# Side-chain changes in a nanobody against thymidine kinase

The starting design was a nanobody (VHH) that sat against thymidine kinase with all three of its CDR loops. Every structure and binding outcome described here was predicted by computation, and none was measured.

Target sequence: MNSSSAILTVICGPMKSGKSKELFSIIDRLNYQKIKYIIFKPKIDSRNENTISSRYYSQSNEAIIIDEQNPQEILNYIPENSLEPLTTLIDEAHFFSSELISVVKSLLSKEVNVIISGLDLDANMKTFGPMGDLLALSNKIKKLNSVCERCYNVANFSALKDSQQSFEKDNILVGNEQYIVLCRNCYLRHTQKC

Starting nanobody: QVQLVESGGGLVQAGGSLRLSCAASGSTFRYVEEGWYRQAPGKERELVAAIKRFGGTTYADSVKGRFTISRDNAKNTVYLQMNSLKPEDTAVYYCNFVVGSFIGYSAQPKSYWGKGTPVTVSS

This is the structural model for those sequences.
Amino acid sequence: MNSSSAILTVICGPMKSGKSKELFSIIDRLNYQKIKYIIFKPKIDSRNENTISSRYYSQSNEAIIIDEQNPQEILNYIPENSLEPLTTLIDEAHFFSSELISVVKSLLSKEVNVIISGLDLDANMKTFGPMGDLLALSNKIKKLNSVCERCYNVANFSALKDSQQSFEKDNILVGNEQYIVLCRNCYLRHTQKC
Amino acid sequence: QVQLVESGGGLVQAGGSLRLSCAASGSTFRYVEEGWYRQAPGKERELVAAIKRFGGTTYADSVKGRFTISRDNAKNTVYLQMNSLKPEDTAVYYCNFVVGSFIGYSAQPKSYWGKGTPVTVSS
């Protein structure tokens, strides 16, 4: 009987689109299927507290924390000769460096299934980190939607809440601004209204 | 299932050197990181040095340039070379191994600790 090739699945969408709920549903199914799995998340705050939990676990879901600048560390957790099914889940993948792309290719070549979750677009409508290439490499895509915070239609775009003045400002250095999720029309009005 | 045995502690004069060893016994796989922590009386345990499977090292600022972590993979042993010791280095030193493990079907990094080896640096 031929075994199928390992598959890459990407779950993407804006904030508040239900990506976490989708991941929990997948984890529940893996448990019912008796498939071993490993969950990875990027280290968003590098100022750790010198405790084992702050270095290796998130406080929920027992996800393994990986330095986003060193995604190759994911391979430390993979058996060298895995003869049983293994699935990796990589949450918030948009924060990882582009080296994640080669890590994912390596996992797939080892017949390890990969599920990616993350933001597909940044606030400027450009692909976020490695997500564009990961989407192109994927076998399956689940693009989730949110609700526009202005008009309540289907929304796929994030914008900074700051209104622009009569001169457009490029907000490339602002990392902590609150975001608003908008449909395409409201996004265009929001980013061009100044 | 994994047992860690530290050695090499003791009493030393300020300016002196010690080499701590931590040997792992039992079946282990998927080593992720090995390291040393210390705890002085009345203080919280702190990371001293760590070494990752692929060779990256981390040091506490207070020991940089004086302490060196290294590993012998064949012996499952990690070392801490401590030079230019100061009285504030006085503590119980604990080794720590982090390995991959599964609880049910979920991967859980599992942390193993040694019993500790006391180091006293006299002035």
């Amino acid at each position: 009987m031929n075994s199928s090739s390992a598959i890459l699945t990407v779950i993407c969408g804006p904030m508040k689109s239900g990506k976490s709920k989708e991941l929990f549903s997948i984890i529940d199914r893996l448990n019912y299927q008796k498939i071993k799995y490993i969950i990875f998340k990027p280290k968003i705050d590098s100022r750790n507290e010198n405790t084992i939990s702050s270095r290796y676990y998130s406080q929920s879901n027992e996800a393994i924390i990986i330095d986003e600048q060193n995604p190759q560390e994911i391979l430390n957790y993979i058996p060298e000769n895995s003869l049983e099914p293994l699935t990796t889940l990589i949450d918030e993948a948009h924060f990882f460096s582009s080296e994640l792309i080669s890590v994912v290719k390596s996992l797939l070549s080892k017949e390890v299934n990969v599920i990616i979750s993350g933001l597909d677009l940044d606030a400027n409508m450009k692909t976020f980190g490695p997500m564009g290439d990961l989407l192109a490499l994927s076998n399956k895509i689940k693009k989730l939607n949110s609700v526009c915070e202005r008009c309540y239609n289907v929304a796929n775009f994030s914008a900074l809440k700051d209104s622009q003045q009569s001169f457009e400002k490029d907000n490339i250095l602002v990392g902590n601004e609150q975001y608003i999720v908008l449909c395409r029309n409201c996004y265009l009005r929001h980013t061009q209204k100044c | 299932q994994v047992q860690l045995v530290e050695s090499g502690g003791g009493l030393v004069q300020a300016g002196g050197s010690l080499r701590l060893s931590c040997a792992a016994s039992g079946s282990t796989f998927r080593y992720v990181e090995e390291g040393w922590y210390r705890q002085a009386p009345g203080k919280e345990r702190e990371l001293v040095a760590a070494i990752k499977r692929f060779g990256g090292t981390t040091y506490a600022d207070s020991v940089k340039g004086r302490f060196t972590i290294s590993r012998d993979n064949a012996k499952n042993t990690v070392y801490l070379q401590m030079n230019s010791l100061k009285p504030e280095d006085t503590a119980v030193y604990y080794c720590n191994f982090v390995v991959g493990s599964f609880i049910g079907y979920s991967a859980q990094p599992k942390s193993y600790w040694g019993k500790g080896t006391p180091v006293t640096v006299s002035s």

Numbering runs sequentially along each chain, with no antibody scheme applied. In CDR3, Y105 and A107 made backbone hydrogen bonds with target strand residue Y37, while F102 lay on target K36 and I38, and P109 on target Y57 and I64. In CDR2, K52 and R53 formed salt bridges with target E73 and E80, and F54 rested on target helix residue N76. In CDR1, R30 and V32 touched target P79 and Y77. Binder E33 paired with target R55 and, like binder V98, contacted target Y56. Each step was made on the best design so far, called the reference, and compared with it.

Step 1. F102V, in CDR3, weakened predicted binding. The phenylalanine had covered target K36 and I38, and with valine the nanobody could not be placed reliably. Lost nonpolar surface is a plausible cause, though there were no dependable new contacts to inspect. The start remained the reference.

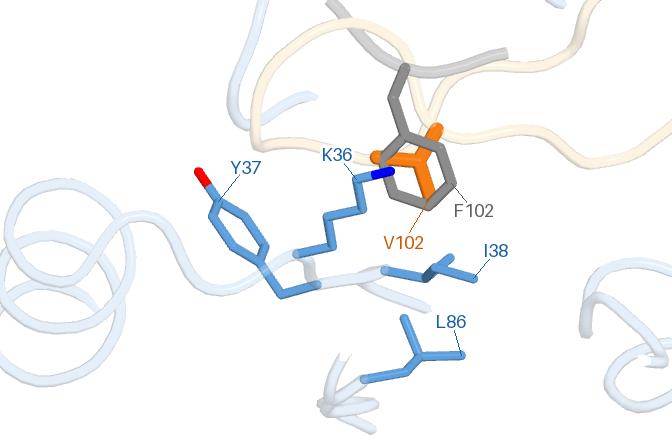
F102V beside target K36, Y37, I38 and L86, with the old side chain gray, the new one orange and target residues blue. The close-ups each come from a single predicted structure, whose polar contacts are dashed; the text follows the consensus of the predictions, so the two can differ.

Step 2. G100L, also in CDR3, strengthened predicted binding and was kept. Glycine had made no lasting contact, whereas leucine reached target Y77, probably supplying a hydrophobic partner for that ring. The nanobody also shifted, and its Q108 gained a hydrogen bond to the backbone of target E62, so the benefit may not have been purely local.

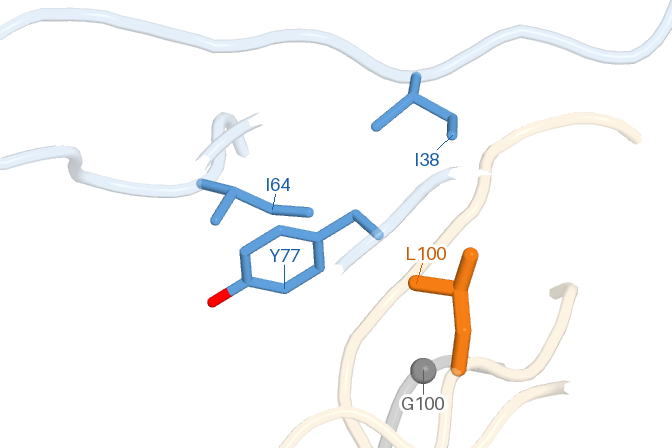
G100L with target I38, I64 and Y77.

Step 3. With Y105R in CDR3, predicted binding was weaker, and the mutation was dropped. Tyrosine had lain along target K34, I35, K36 and Y37, while the arginine variant had no trustworthy placement. An aromatic ring likely suits the aliphatic stems of those lysines better than another positive charge does.

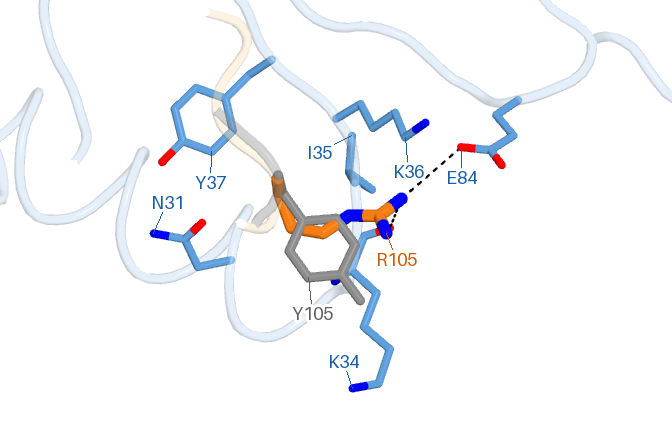
Y105R with target K34, I35, K36 and Y37.

Step 4. S106Q gave stronger predicted binding and became the reference. This CDR3 serine had touched target Y37 and hydrogen-bonded to the backbone of target S60. Glutamine kept the Y37 contact, lay against target N61, and hydrogen-bonded to both N61 and the target E62 backbone. Its longer reach apparently suited this polar loop. Elsewhere, binder F54 gained contact with target E80, while binder R53 lost its salt bridge and its packing on target N76 and E80.

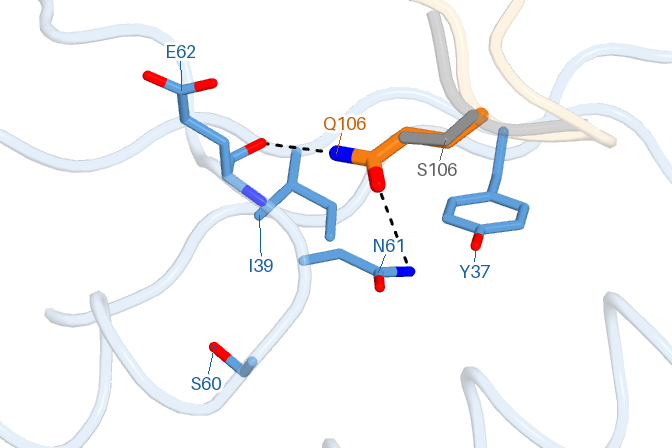
S106Q with target Y37, S60, N61 and E62.

Step 5. F102V, repeated on the new reference, again left predicted binding weaker and was discarded. This time valine touched target K36, as phenylalanine had, and binder K52 added packing against target E73. The contacts did not explain the loss, although a short branched side chain may cover the lysine less well.

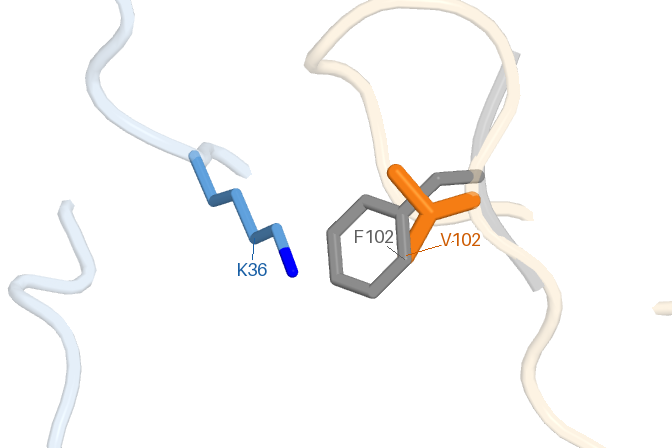
F102V next to target K36.

Step 6. R53T, in CDR2, left predicted binding about the same, so the reference stood. Arginine had hydrogen-bonded to the backbone of target I78, and threonine found no consistent partner. The nanobody shifted and its F54 left target E80. Those contacts therefore seemed to contribute little on balance.

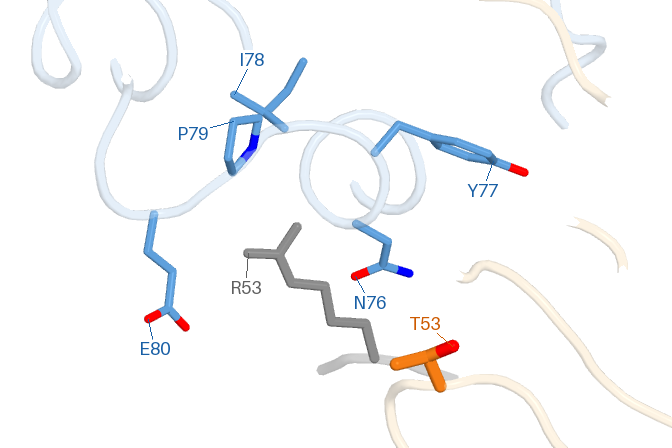
R53T with the target stretch from N76 to E80.

Step 7. R30L/R53K, spanning CDR1 and CDR2, made predicted binding stronger, and both mutations were carried forward. Where R30 had touched only target P79, leucine spread across Y77, I78 and P79, a largely nonpolar patch. K53 exchanged the arginine's bond to target I78 for a backbone hydrogen bond to target N76 and a salt bridge with target E80. Binder F29 also reached P79, while binder F54 lost E80. Neither mutation was tried alone, so the credit cannot be divided.

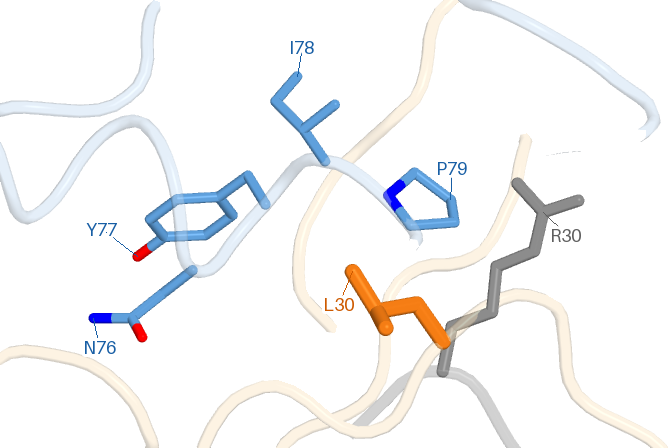
R30L with target N76, Y77, I78 and P79.

Step 8. Predicted binding was essentially unchanged by K110R, which was not adopted. Neither side chain engaged the target steadily from this CDR3 position, and the charge was conserved.

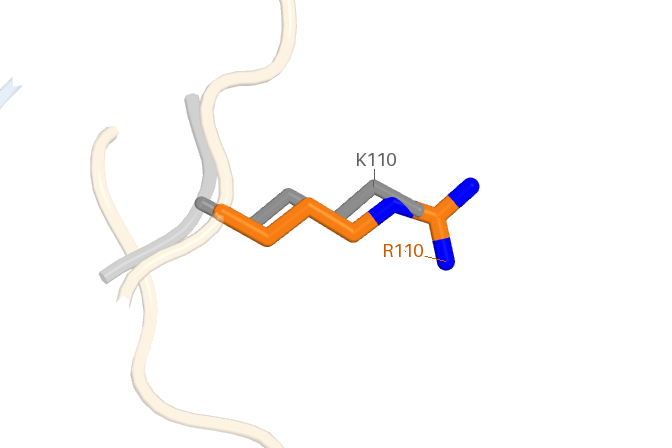
K110R, with no target residue near enough to draw.

Step 9. K52T, in CDR2, weakened predicted binding, so lysine stayed. It had formed a salt bridge with target E73 and leaned on target N76, whereas threonine only grazed N76. Both length and charge probably mattered against this helix. Binder F29 and L30 lost contacts too, and new ones from binder K53 and L100 evidently did not compensate.

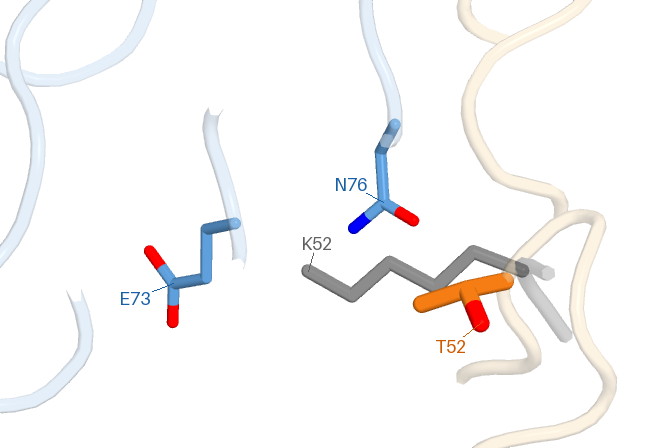
K52T with target E73 and N76.

Step 10. After F54G, in the same loop, predicted binding was weaker and the reference was retained. Phenylalanine had covered target L75 and N76, with a backbone hydrogen bond to N76, which glycine scarcely reached. The nanobody moved, bringing its E33 to target R55 and its own Y37 to target I52, while its K52, K53 and F102 each gave up a contact. The ring may have helped seat CDR2 on the helix.

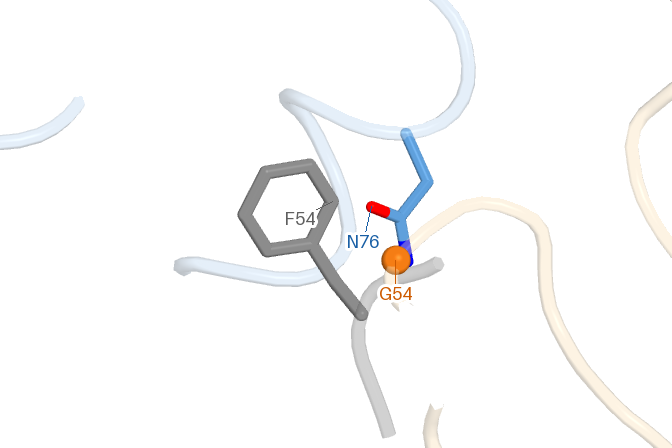
F54G near target N76, with the old binder overlaid on the new pose.

Step 11. P109A, in CDR3, gave weaker predicted binding and was set aside. Proline had rested against target I64, while alanine only brushed I64 and Y77. Binder F29 and L30 lost contacts as binder K53 gained some. The proline ring plausibly offered both nonpolar surface and a restraint on loop shape.

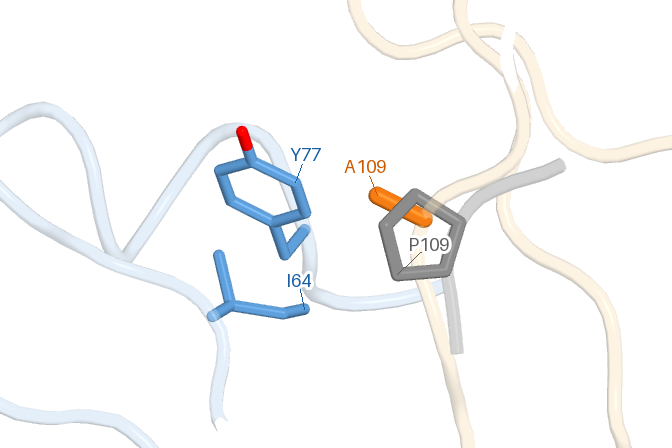
P109A with target I64 and Y77.

Step 12. V98R made predicted binding far weaker and was rejected. In the reference, this CDR3 valine had no persistent target contact. Arginine gained a hydrogen bond to target Y77, but binder F29 left target P79, and binder K53 traded its salt bridge with target E80 and its bond to target N76 for other nearby contacts. A bulky charged group may have crowded the loops, though the contacts alone did not account for so large a loss.

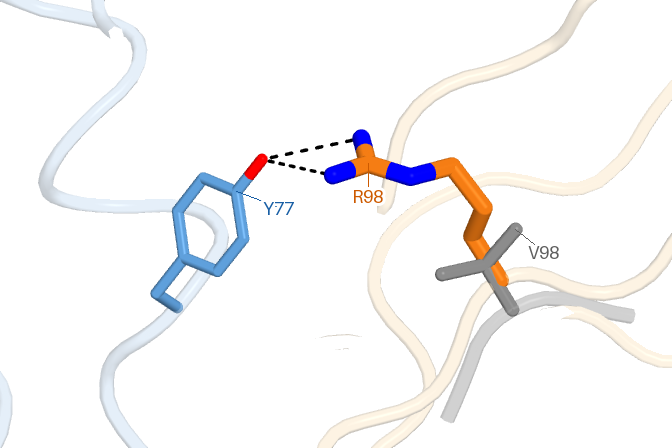
V98R next to target Y77.

Step 13. Predicted binding was weaker with K52T/F102Y, and neither mutation was kept. Threonine again gave up the salt bridge with target E73, and tyrosine held target K36 but lost target L86, which F102 touched in this reference. Binder F29 and L30 also lost contacts. Since K52T had been unfavorable alone, the tyrosine's own effect remained uncertain.

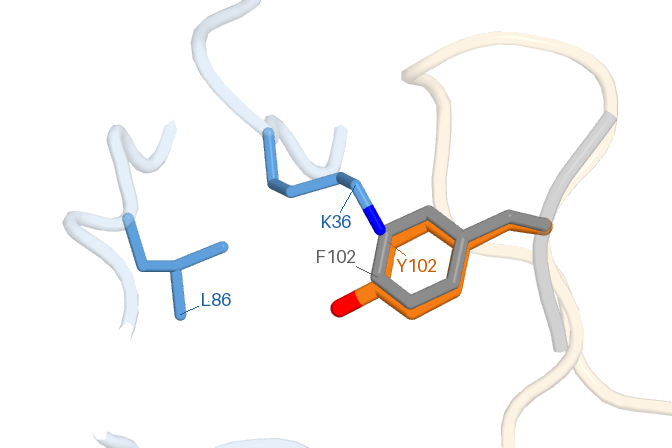
F102Y with target K36 and L86.

Step 14. F29W, in CDR1, made no appreciable difference to predicted binding, and phenylalanine stayed. Tryptophan kept target P79 and extended to target L86, but binder F102 lost L86 and binder K53 lost its backbone bond to target N76. The larger ring may simply have taken over surface that was already covered.

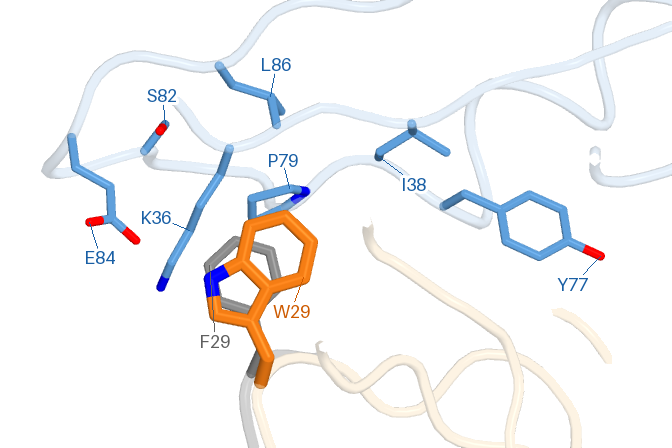
F29W with target residues including Y77, P79 and L86.

Step 15. F102Y/P109A weakened predicted binding and was not retained. Tyrosine again touched target K36 without L86, while alanine still reached target I64. The nanobody shifted, its E33, Y37 and V98 gaining contacts at target R55 and Y56 as its F29 and L30 lost contacts along target Y77 to P79. P109A had already been unfavorable alone, so this pair also left the tyrosine's role unresolved.

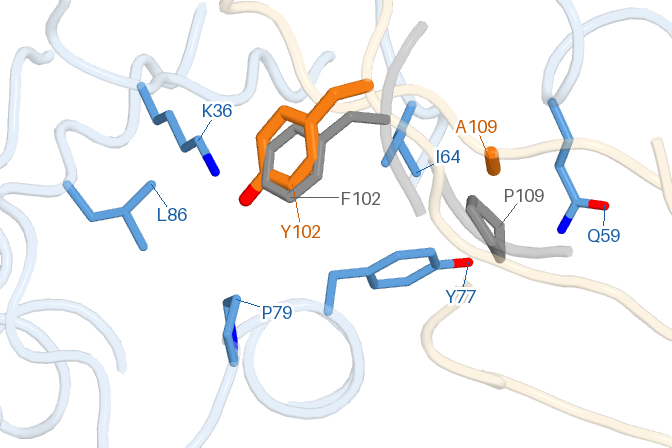
F102Y/P109A with target K36, I64, Y77 and L86.

The best design was the reference established at step 7, carrying R30L/R53K/G100L/S106Q. Its predicted binding was far stronger than that of the start, and its interface was modelled with confidence.

Final nanobody: QVQLVESGGGLVQAGGSLRLSCAASGSTFLYVEEGWYRQAPGKERELVAAIKKFGGTTYADSVKGRFTISRDNAKNTVYLQMNSLKPEDTAVYYCNFVVLSFIGYQAQPKSYWGKGTPVTVSS

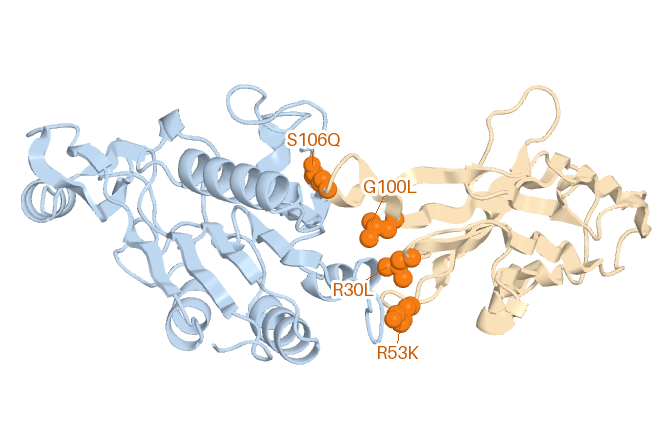
The final complex, with the target pale blue, the binder pale orange and side chains that differ from the start as orange spheres.

For this target, the predictions favored a CDR3 that paired its backbone with target Y37 through binder positions 105 and 107. They preferred tyrosine at 105 along target K34 to Y37, glutamine at 106 reaching the backbone of target N61 and E62, phenylalanine at 102 on target K36 and L86, and proline at 109 on target I64.

Around target Y77 and P79, they favored nonpolar cover, most clearly from binder L100, with binder F29, L30 and V32 alongside. Against the target helix, they favored a long positive side chain at binder position 52 for target E73 and a ring at 54 for target L75 and N76. Binder position 53 seemed more tolerant, and L30 and K53 were supported only as a pair.

The changes to avoid, by these predictions, were shrinking binder residues 52, 54, 102 or 109 and placing arginine at 105 or, above all, at 98, where even a new hydrogen bond came with much weaker predicted binding.